The target is a CMP/dCMP-type deaminase domain-containing protein, possibly a single domain of it.

Target sequence: MVRSEDYQAMLVVAIAEARLGLAEGGIPIGAATFDGEGNLLGRGHNRRVQENDPSVHAETDALRKAGRQRSYRNSTMVTTLVPCWYCGSSVRQFNIGTLVVGDSVNTASK

Starting minibinder: PVFYVIKFDGDNPRVFVFFDGEEIELPPRFDDDEGSYYYPATLITPNATYTFRLEESTGRLTIIRN

All structures and outcomes here are computational predictions, and none has been measured in an assay.

Q: How does the starting binder fare with proline in place of Val2 and lysine in place of Glu34?

A: It becomes a better predicted binder. In the binder's opening loop, Val2 only grazed target Asn106, whereas Pro2 rests against target Val105. Binder Arg60 and Ile63 gain contacts with the target's Val105–Asn106 stretch, though Pro1 leaves target Gln8. Position 34 stays off the interface, so the rigid proline is the likelier cause, but it is not tested alone. Both replacements enter the baseline.

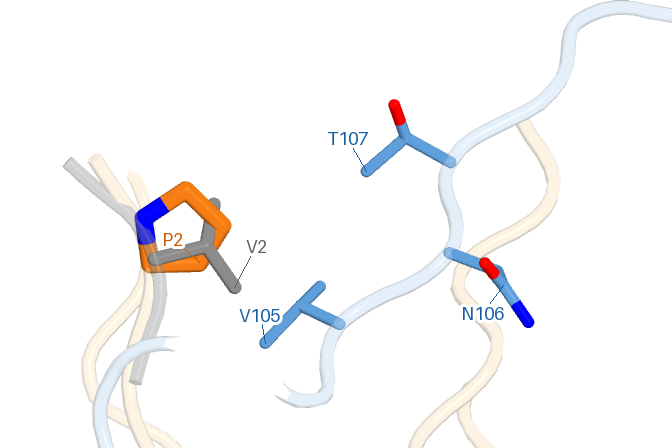
Proline in place of Val2 near target Val105, Asn106 and Thr107, with the old side chain gray, the new one orange and target residues blue. Here and below, any dashes link polar atoms that lie close in one sampled model; only those that persist from model to model count as bonds in the text.

Q: What happens with methionine in place of Pro2 and leucine in place of Tyr4?

A: Predicted binding is weaker. Met2 lies against target Thr107 instead of Val105. Leu4, in the binder's first strand, keeps the backbone hydrogen bond to target Val101 but loses the packing that the tyrosine ring supplied. Binder Arg60 and Leu61 also lose contacts along target Ser104–Asn106. The baseline stays.

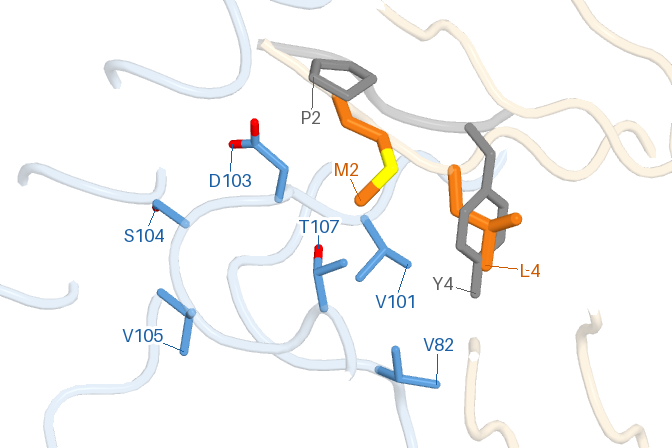
Methionine in place of Pro2 and leucine in place of Tyr4, with target Val101, Val105 and Thr107.

Q: What about tyrosine in place of Phe16 and serine in place of Phe18, both in the binder's second strand?

A: Predicted binding is about the same. Position 16 has no lasting target contact either way. Phe18 leaned on Ser4 and Tyr7 of a target helix, and the small serine gives this up, which suggests that the contact is dispensable. Neither replacement is kept.

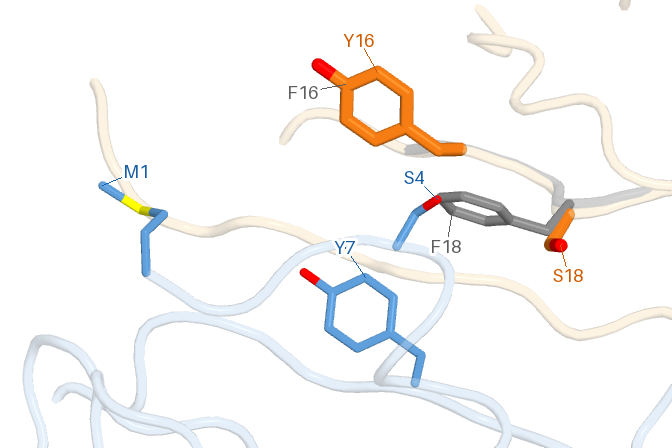
Tyrosine in place of Phe16 and serine in place of Phe18, with target Met1, Ser4 and Tyr7.

Q: How does a variant with leucine in place of Phe8 and leucine in place of Arg65 compare?

A: It is predicted to bind more weakly. Both positions keep their backbone hydrogen bonds, but the shorter Leu8, in a binder loop, no longer reaches target Val91, and Leu65 loses arginine's packing against target Ser109. Binder Ile63 also leaves target Thr107. A new hydrogen bond from binder Lys7 to target Thr98 apparently cannot compensate, and the variant is dropped.

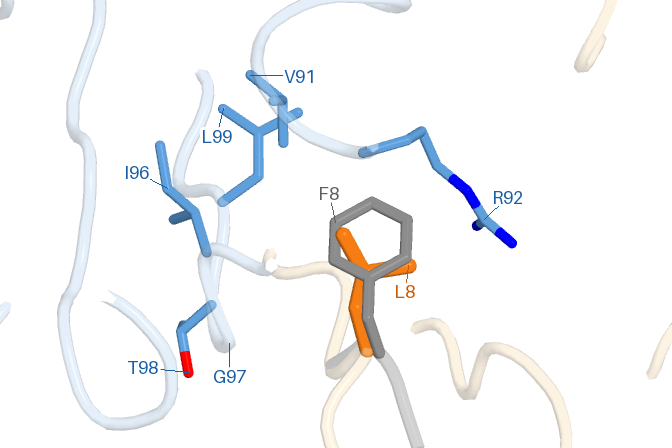
Leucine in place of Phe8, with target Val91, Gly97 and Leu99.

Q: What follows from methionine in place of Phe3 and tyrosine in place of Phe18?

A: The result is a poorer predicted binder and is set aside. Phe3 fits between target Val100 and the helix bearing Tyr7, Gln8 and Leu11. Methionine retains the helix contacts but misses Val100. Since Tyr18 preserves the contacts with target Ser4 and Tyr7, losing the broad ring at position 3 seems the more plausible cause.

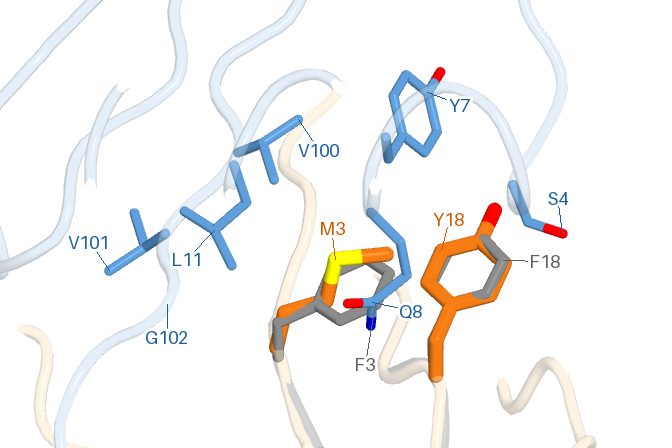
Methionine in place of Phe3 and tyrosine in place of Phe18, with target Ser4, Tyr7, Leu11 and Val100.

Q: What is the effect of glutamate in place of Val5 and threonine in place of Ile63?

A: Predicted binding is far weaker. Glu5 hydrogen-bonds to target Tyr7 but loses valine's packing against target Val100, a nonpolar neighbor ill suited to a charge. In the binder's last strand, Ile63 lay against target Val105 and Thr107 and made backbone hydrogen bonds to Asn106 and Ala108. The smaller, polar threonine holds none of these. The baseline is retained.

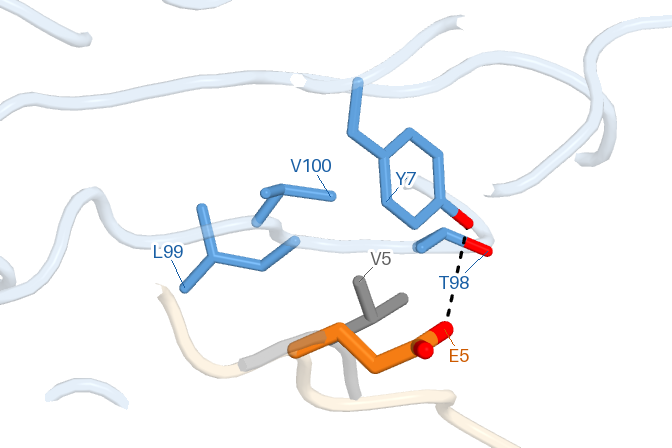
Glutamate in place of Val5, with target Tyr7 and Val100.

Q: How does the binder respond to methionine in place of Phe8 and valine in place of Ile63?

A: It is predicted to bind worse, so neither is adopted. The backbone hydrogen bonds survive, but Met8 loses the ring's packing on target Val91 and Gly97, and Val63, a carbon shorter than isoleucine, misses target Val105 and Thr107. New contacts with target Trp85 and Tyr86 seem insufficient to offset this.

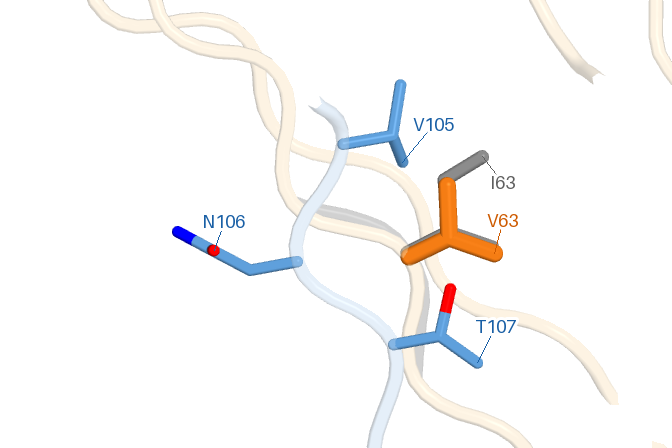
Valine in place of Ile63, with target Val105, Asn106 and Thr107.

Q: What do phenylalanine in place of Tyr4 and glutamate in place of Arg65 do?

A: The pair is computed to be unfavorable and is discarded. It removes a hydroxyl and reverses a charge, yet Phe4 still contacts target Val101, and Glu65 still contacts target Ala108–Lys110. Binder Ile63 and Ile64 lose their packing against target Thr107 and Lys110, but the contacts do not show which replacement is responsible.

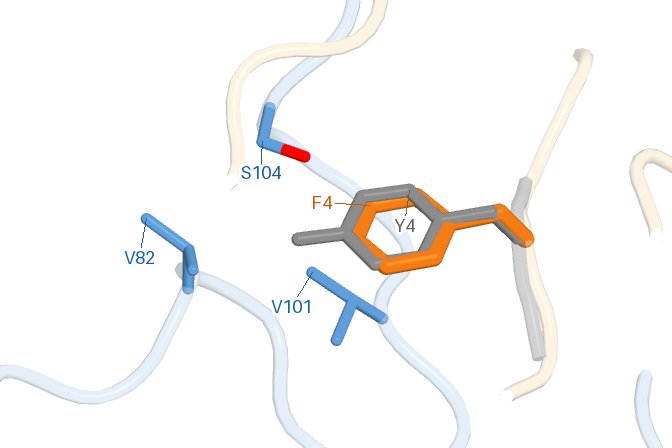
Phenylalanine in place of Tyr4, with target Val82, Val101 and Ser104.

Q: What comes of lysine in place of Tyr4 with valine in place of Ile63?

A: This variant is predicted to bind much more weakly and is not kept. Lys4 maintains the contacts with target Val101 and adds a salt bridge to target Asp103. However, Val63 again falls short of target Val105 and Thr107, and binder Leu61 loses its backbone bond to target Ser104. An added charge pair evidently does not guarantee a better prediction.

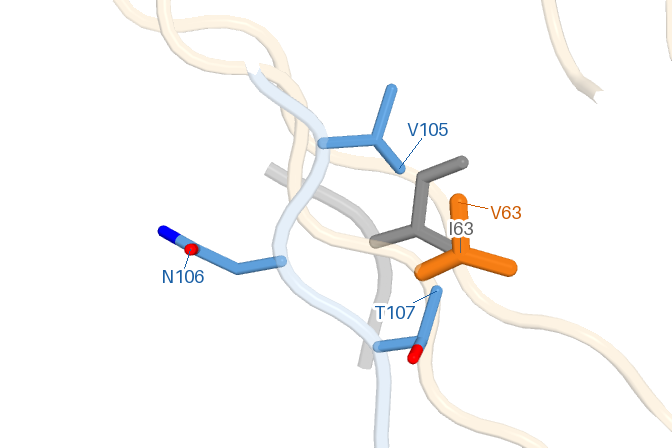
Valine in place of Ile63 beside target Val105, Asn106 and Thr107.

Q: What about asparagine in place of Tyr4 and phenylalanine in place of Leu61?

A: Predicted binding is far weaker, and the baseline stands. Tyr4 paired with target Val101, while Leu61 bonded to the backbone of target Ser104 and Asn106 and lay against Val105. The variant cannot be reliably placed on the target, so its contacts are unknown. A small polar group at 4 or a bulkier ring at 61 could be responsible.

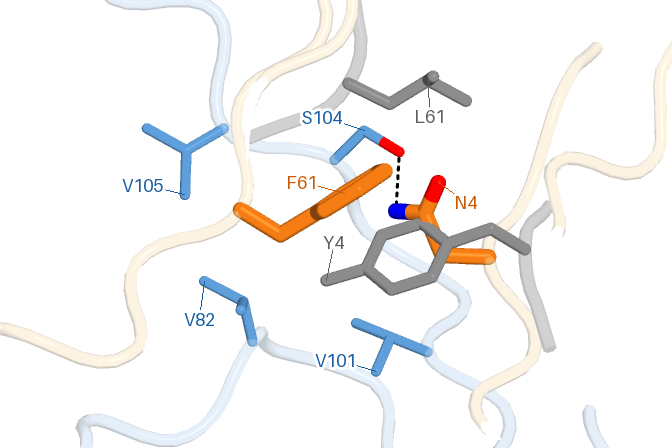
Asparagine in place of Tyr4 and phenylalanine in place of Leu61, with target Val101, Ser104 and Val105.

Q: How do phenylalanine in place of Tyr4 and asparagine in place of Phe16 perform together?

A: They give a poorer predicted binder and are dropped. The binder shifts, Phe4 keeps only its backbone bond to target Val101, and binder Leu61 trades target Ser104 and Val105 for Val82. Position 16 remains off the interface, though asparagine might unsettle its strand. Both Phe4 variants are predicted to bind worse, hinting that the tyrosine hydroxyl matters.

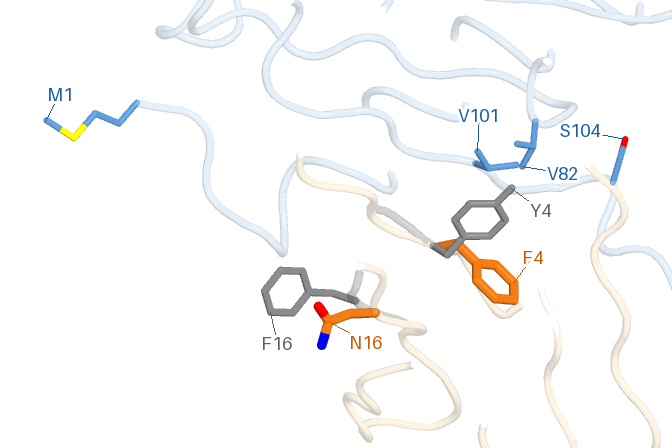
Phenylalanine in place of Tyr4 and asparagine in place of Phe16, with target Val82, Val101 and Ser104.

Q: What happens with glutamate in place of Pro1 and aspartate in place of Pro40?

A: Predicted binding is essentially unchanged. Neither proline had a stable target contact. Glu1 merely brushes target Gln8, and Asp40 stays clear, which may explain why the charges are tolerated. Binder Arg65 loses its packing on target Ser109 at no evident cost. The baseline remains as it was.

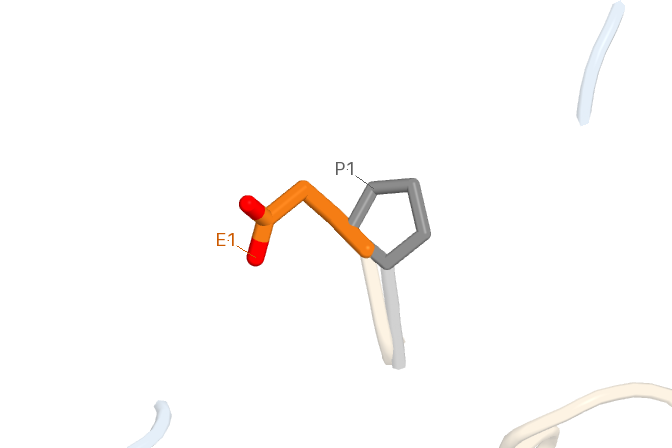
Glutamate in place of Pro1, with no target residue near enough to be drawn.

Q: How does the binder fare with valine in place of Ile6 and proline in place of Asn12?

A: It is predicted to bind more tightly. Val6 keeps isoleucine's backbone bond and packing with target Leu99 and also meets target Trp85. Binder Tyr4 now packs against Trp85 and hydrogen-bonds to it, and binder Lys7 bonds to target Thr98. The smaller valine may make room for the tryptophan, while Pro12, away from the target, may stiffen its loop. Both join the baseline.

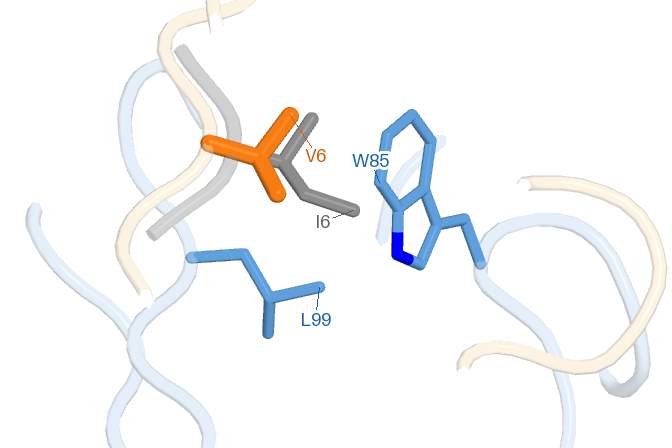
Valine in place of Ile6, with target Trp85 and Leu99.

Q: What is the effect of valine in place of Leu54 and aspartate in place of Glu55?

A: Predicted binding is stronger. Leu54 pressed against target Trp85 and Glu55 had no lasting contact, whereas both shorter side chains just graze Trp85. Neighboring binder Glu56 gains a backbone hydrogen bond to that tryptophan, although Ile63 loses target Val105. Trimming this strand perhaps lets the following loop settle against the target. Both replacements are carried forward.

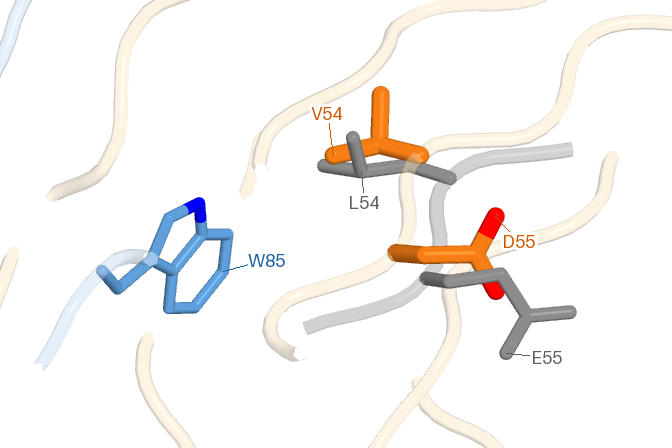
Valine in place of Leu54 and aspartate in place of Glu55, with target Trp85.

Q: What follows from isoleucine in place of Glu56 and valine in place of Ile64?

A: The pair is computed to be unfavorable and is left out. Glu56 bonded to the backbone of target Trp85 and lay along Trp85 and Tyr86. The branched isoleucine only skims Cys84 and Trp85, so a greasier side chain need not fit an aromatic patch. Val64 loses the packing against target Lys110, and binder Tyr4 no longer packs against Trp85.

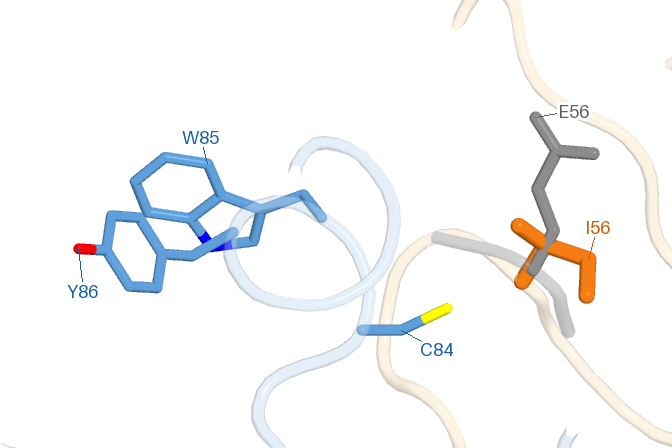
Isoleucine in place of Glu56, with target Cys84, Trp85 and Tyr86.

Q: What about methionine in place of Phe18 and leucine in place of Arg60?

A: This is a much poorer predicted binder, and the baseline holds. Met18 leaves the target helix. Leucine cannot reproduce arginine's hydrogen bond to target Asn106 and instead meets Trp85 and Ser109. The binder shifts, and its Tyr4 loses the side-chain contacts with target Trp85 and Val101. Because Phe18 seemed dispensable earlier, suspicion falls on position 60.

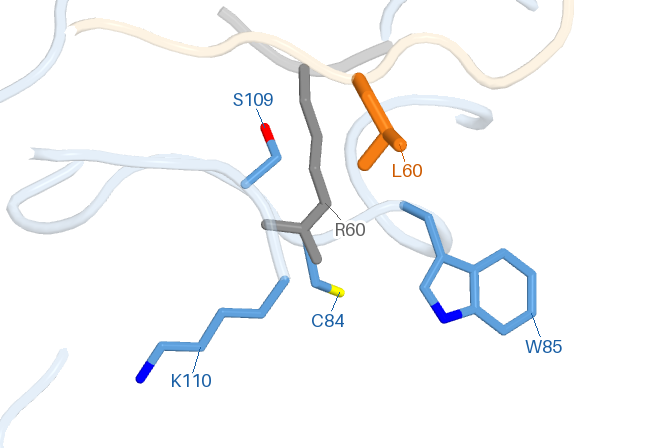
Leucine in place of Arg60, with target Trp85 and Ser109 and the old binder laid onto the new pose.

Q: How does a variant with tryptophan in place of Tyr4 and aspartate in place of Ile63 compare?

A: It is predicted to bind far worse and is set aside. Tyr4 bridged target Trp85 and Val101, and Ile63 lay along target Asn106–Ala108. No reliable binding arrangement emerges for the variant. Tryptophan may be too large for the site, and aspartate puts a charged, poor strand former where a nonpolar side chain sat.

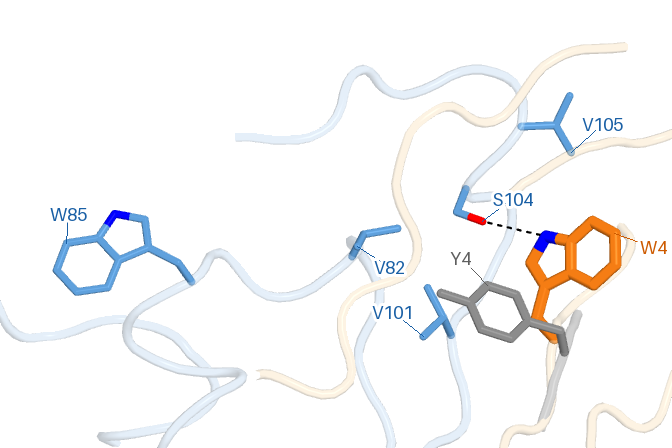
Tryptophan in place of Tyr4, with target Val82, Trp85 and Val101.

Q: What do methionine in place of Ile63 and leucine in place of Ile64 do?

A: Predicted binding is much weaker, so neither is kept. The binder shifts. Met63 meets target Ser104, giving up Thr107 and the backbone bonds to Asn106 and Ala108, while Leu64 loses target Lys110. Binder Tyr4 and Val6 come away from target Trp85. Isoleucine's branching near the backbone favors strands and may help maintain this pairing.

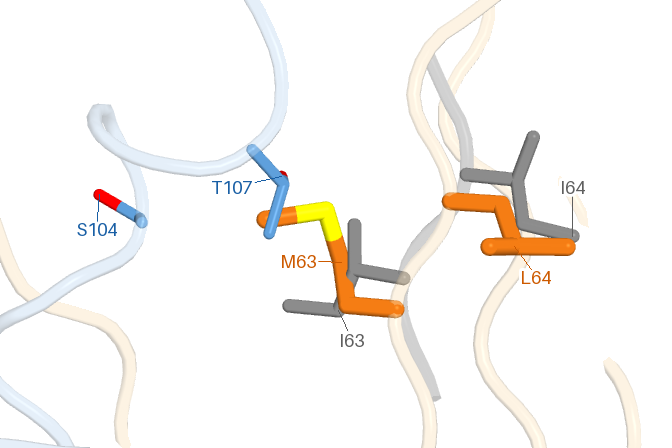
Methionine in place of Ile63 and leucine in place of Ile64, with target Ser104 and Thr107 and the old binder laid onto the new pose.

Q: What happens with isoleucine in place of Phe3 and aspartate in place of Glu56?

A: The variant is predicted to bind far more weakly and is dropped. Ile3 retains target Gln8 and Leu11 but misses Tyr7 and Val100. Asp56 keeps the charge but loses target Trp85 and Tyr86, suggesting that charge alone is not enough. The binder also shifts, costing its Tyr4 the side-chain contacts with target Trp85 and Val101.

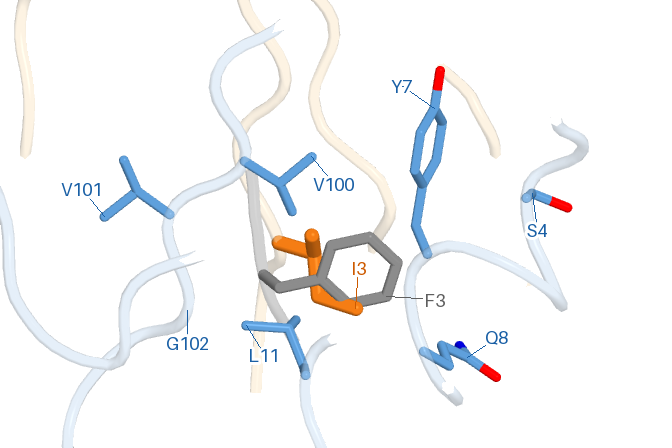
Isoleucine in place of Phe3, with target Tyr7, Gln8, Leu11 and Val100.

The best design overall carries Pro2, Val6, Pro12, Lys34, Val54 and Asp55. It is a far better predicted binder than the starting design, with a confidently modelled interface.

Final sequence: PPFYVVKFDGDPPRVFVFFDGEEIELPPRFDDDKGSYYYPATLITPNATYTFRVDESTGRLTIIRN

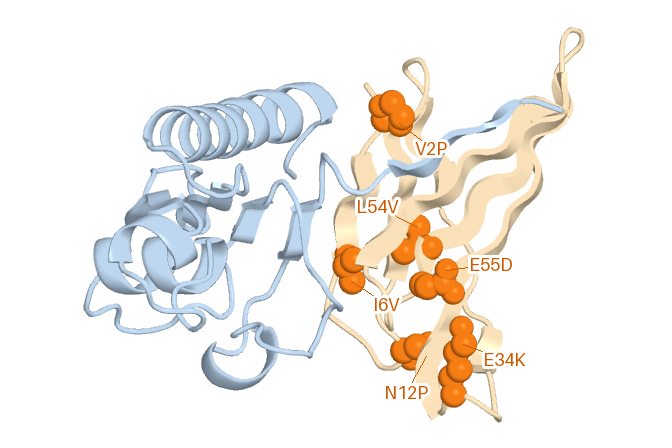
The final complex, with the target pale blue, the binder pale orange and side chains that differ from the start as orange spheres.

Replacements were always paired, so preferences at single positions are inferences. The predictions favor a binder that pairs its backbone with two stretches of the target: binder residues 4, 6 and 8 with target Gly97–Val101, and binder residues 61, 63 and 65 with target Ser104–Lys110.

Along the first stretch, they favor phenylalanine at 3 between the target helix and Val100, valine at 5 and 6, tyrosine at 4 to link target Val101 and Trp85, and phenylalanine at 8 to reach target Tyr86 and Val91. Along the second, they favor proline at 2 and leucine at 61 against target Val105, arginine at 60 for target Asn106, and isoleucine at 63 and 64. Around target Trp85, they favor short side chains at 54 and 55 and glutamate at 56.

The predictions argue against giving up the rings at 3, 4 and 8, putting a charge at 4, 5 or 63, and assuming that similar side chains are interchangeable. Every variant that changes Tyr4 or Ile63 is predicted to bind worse, while binder positions 1, 18 and 40 appear more forgiving.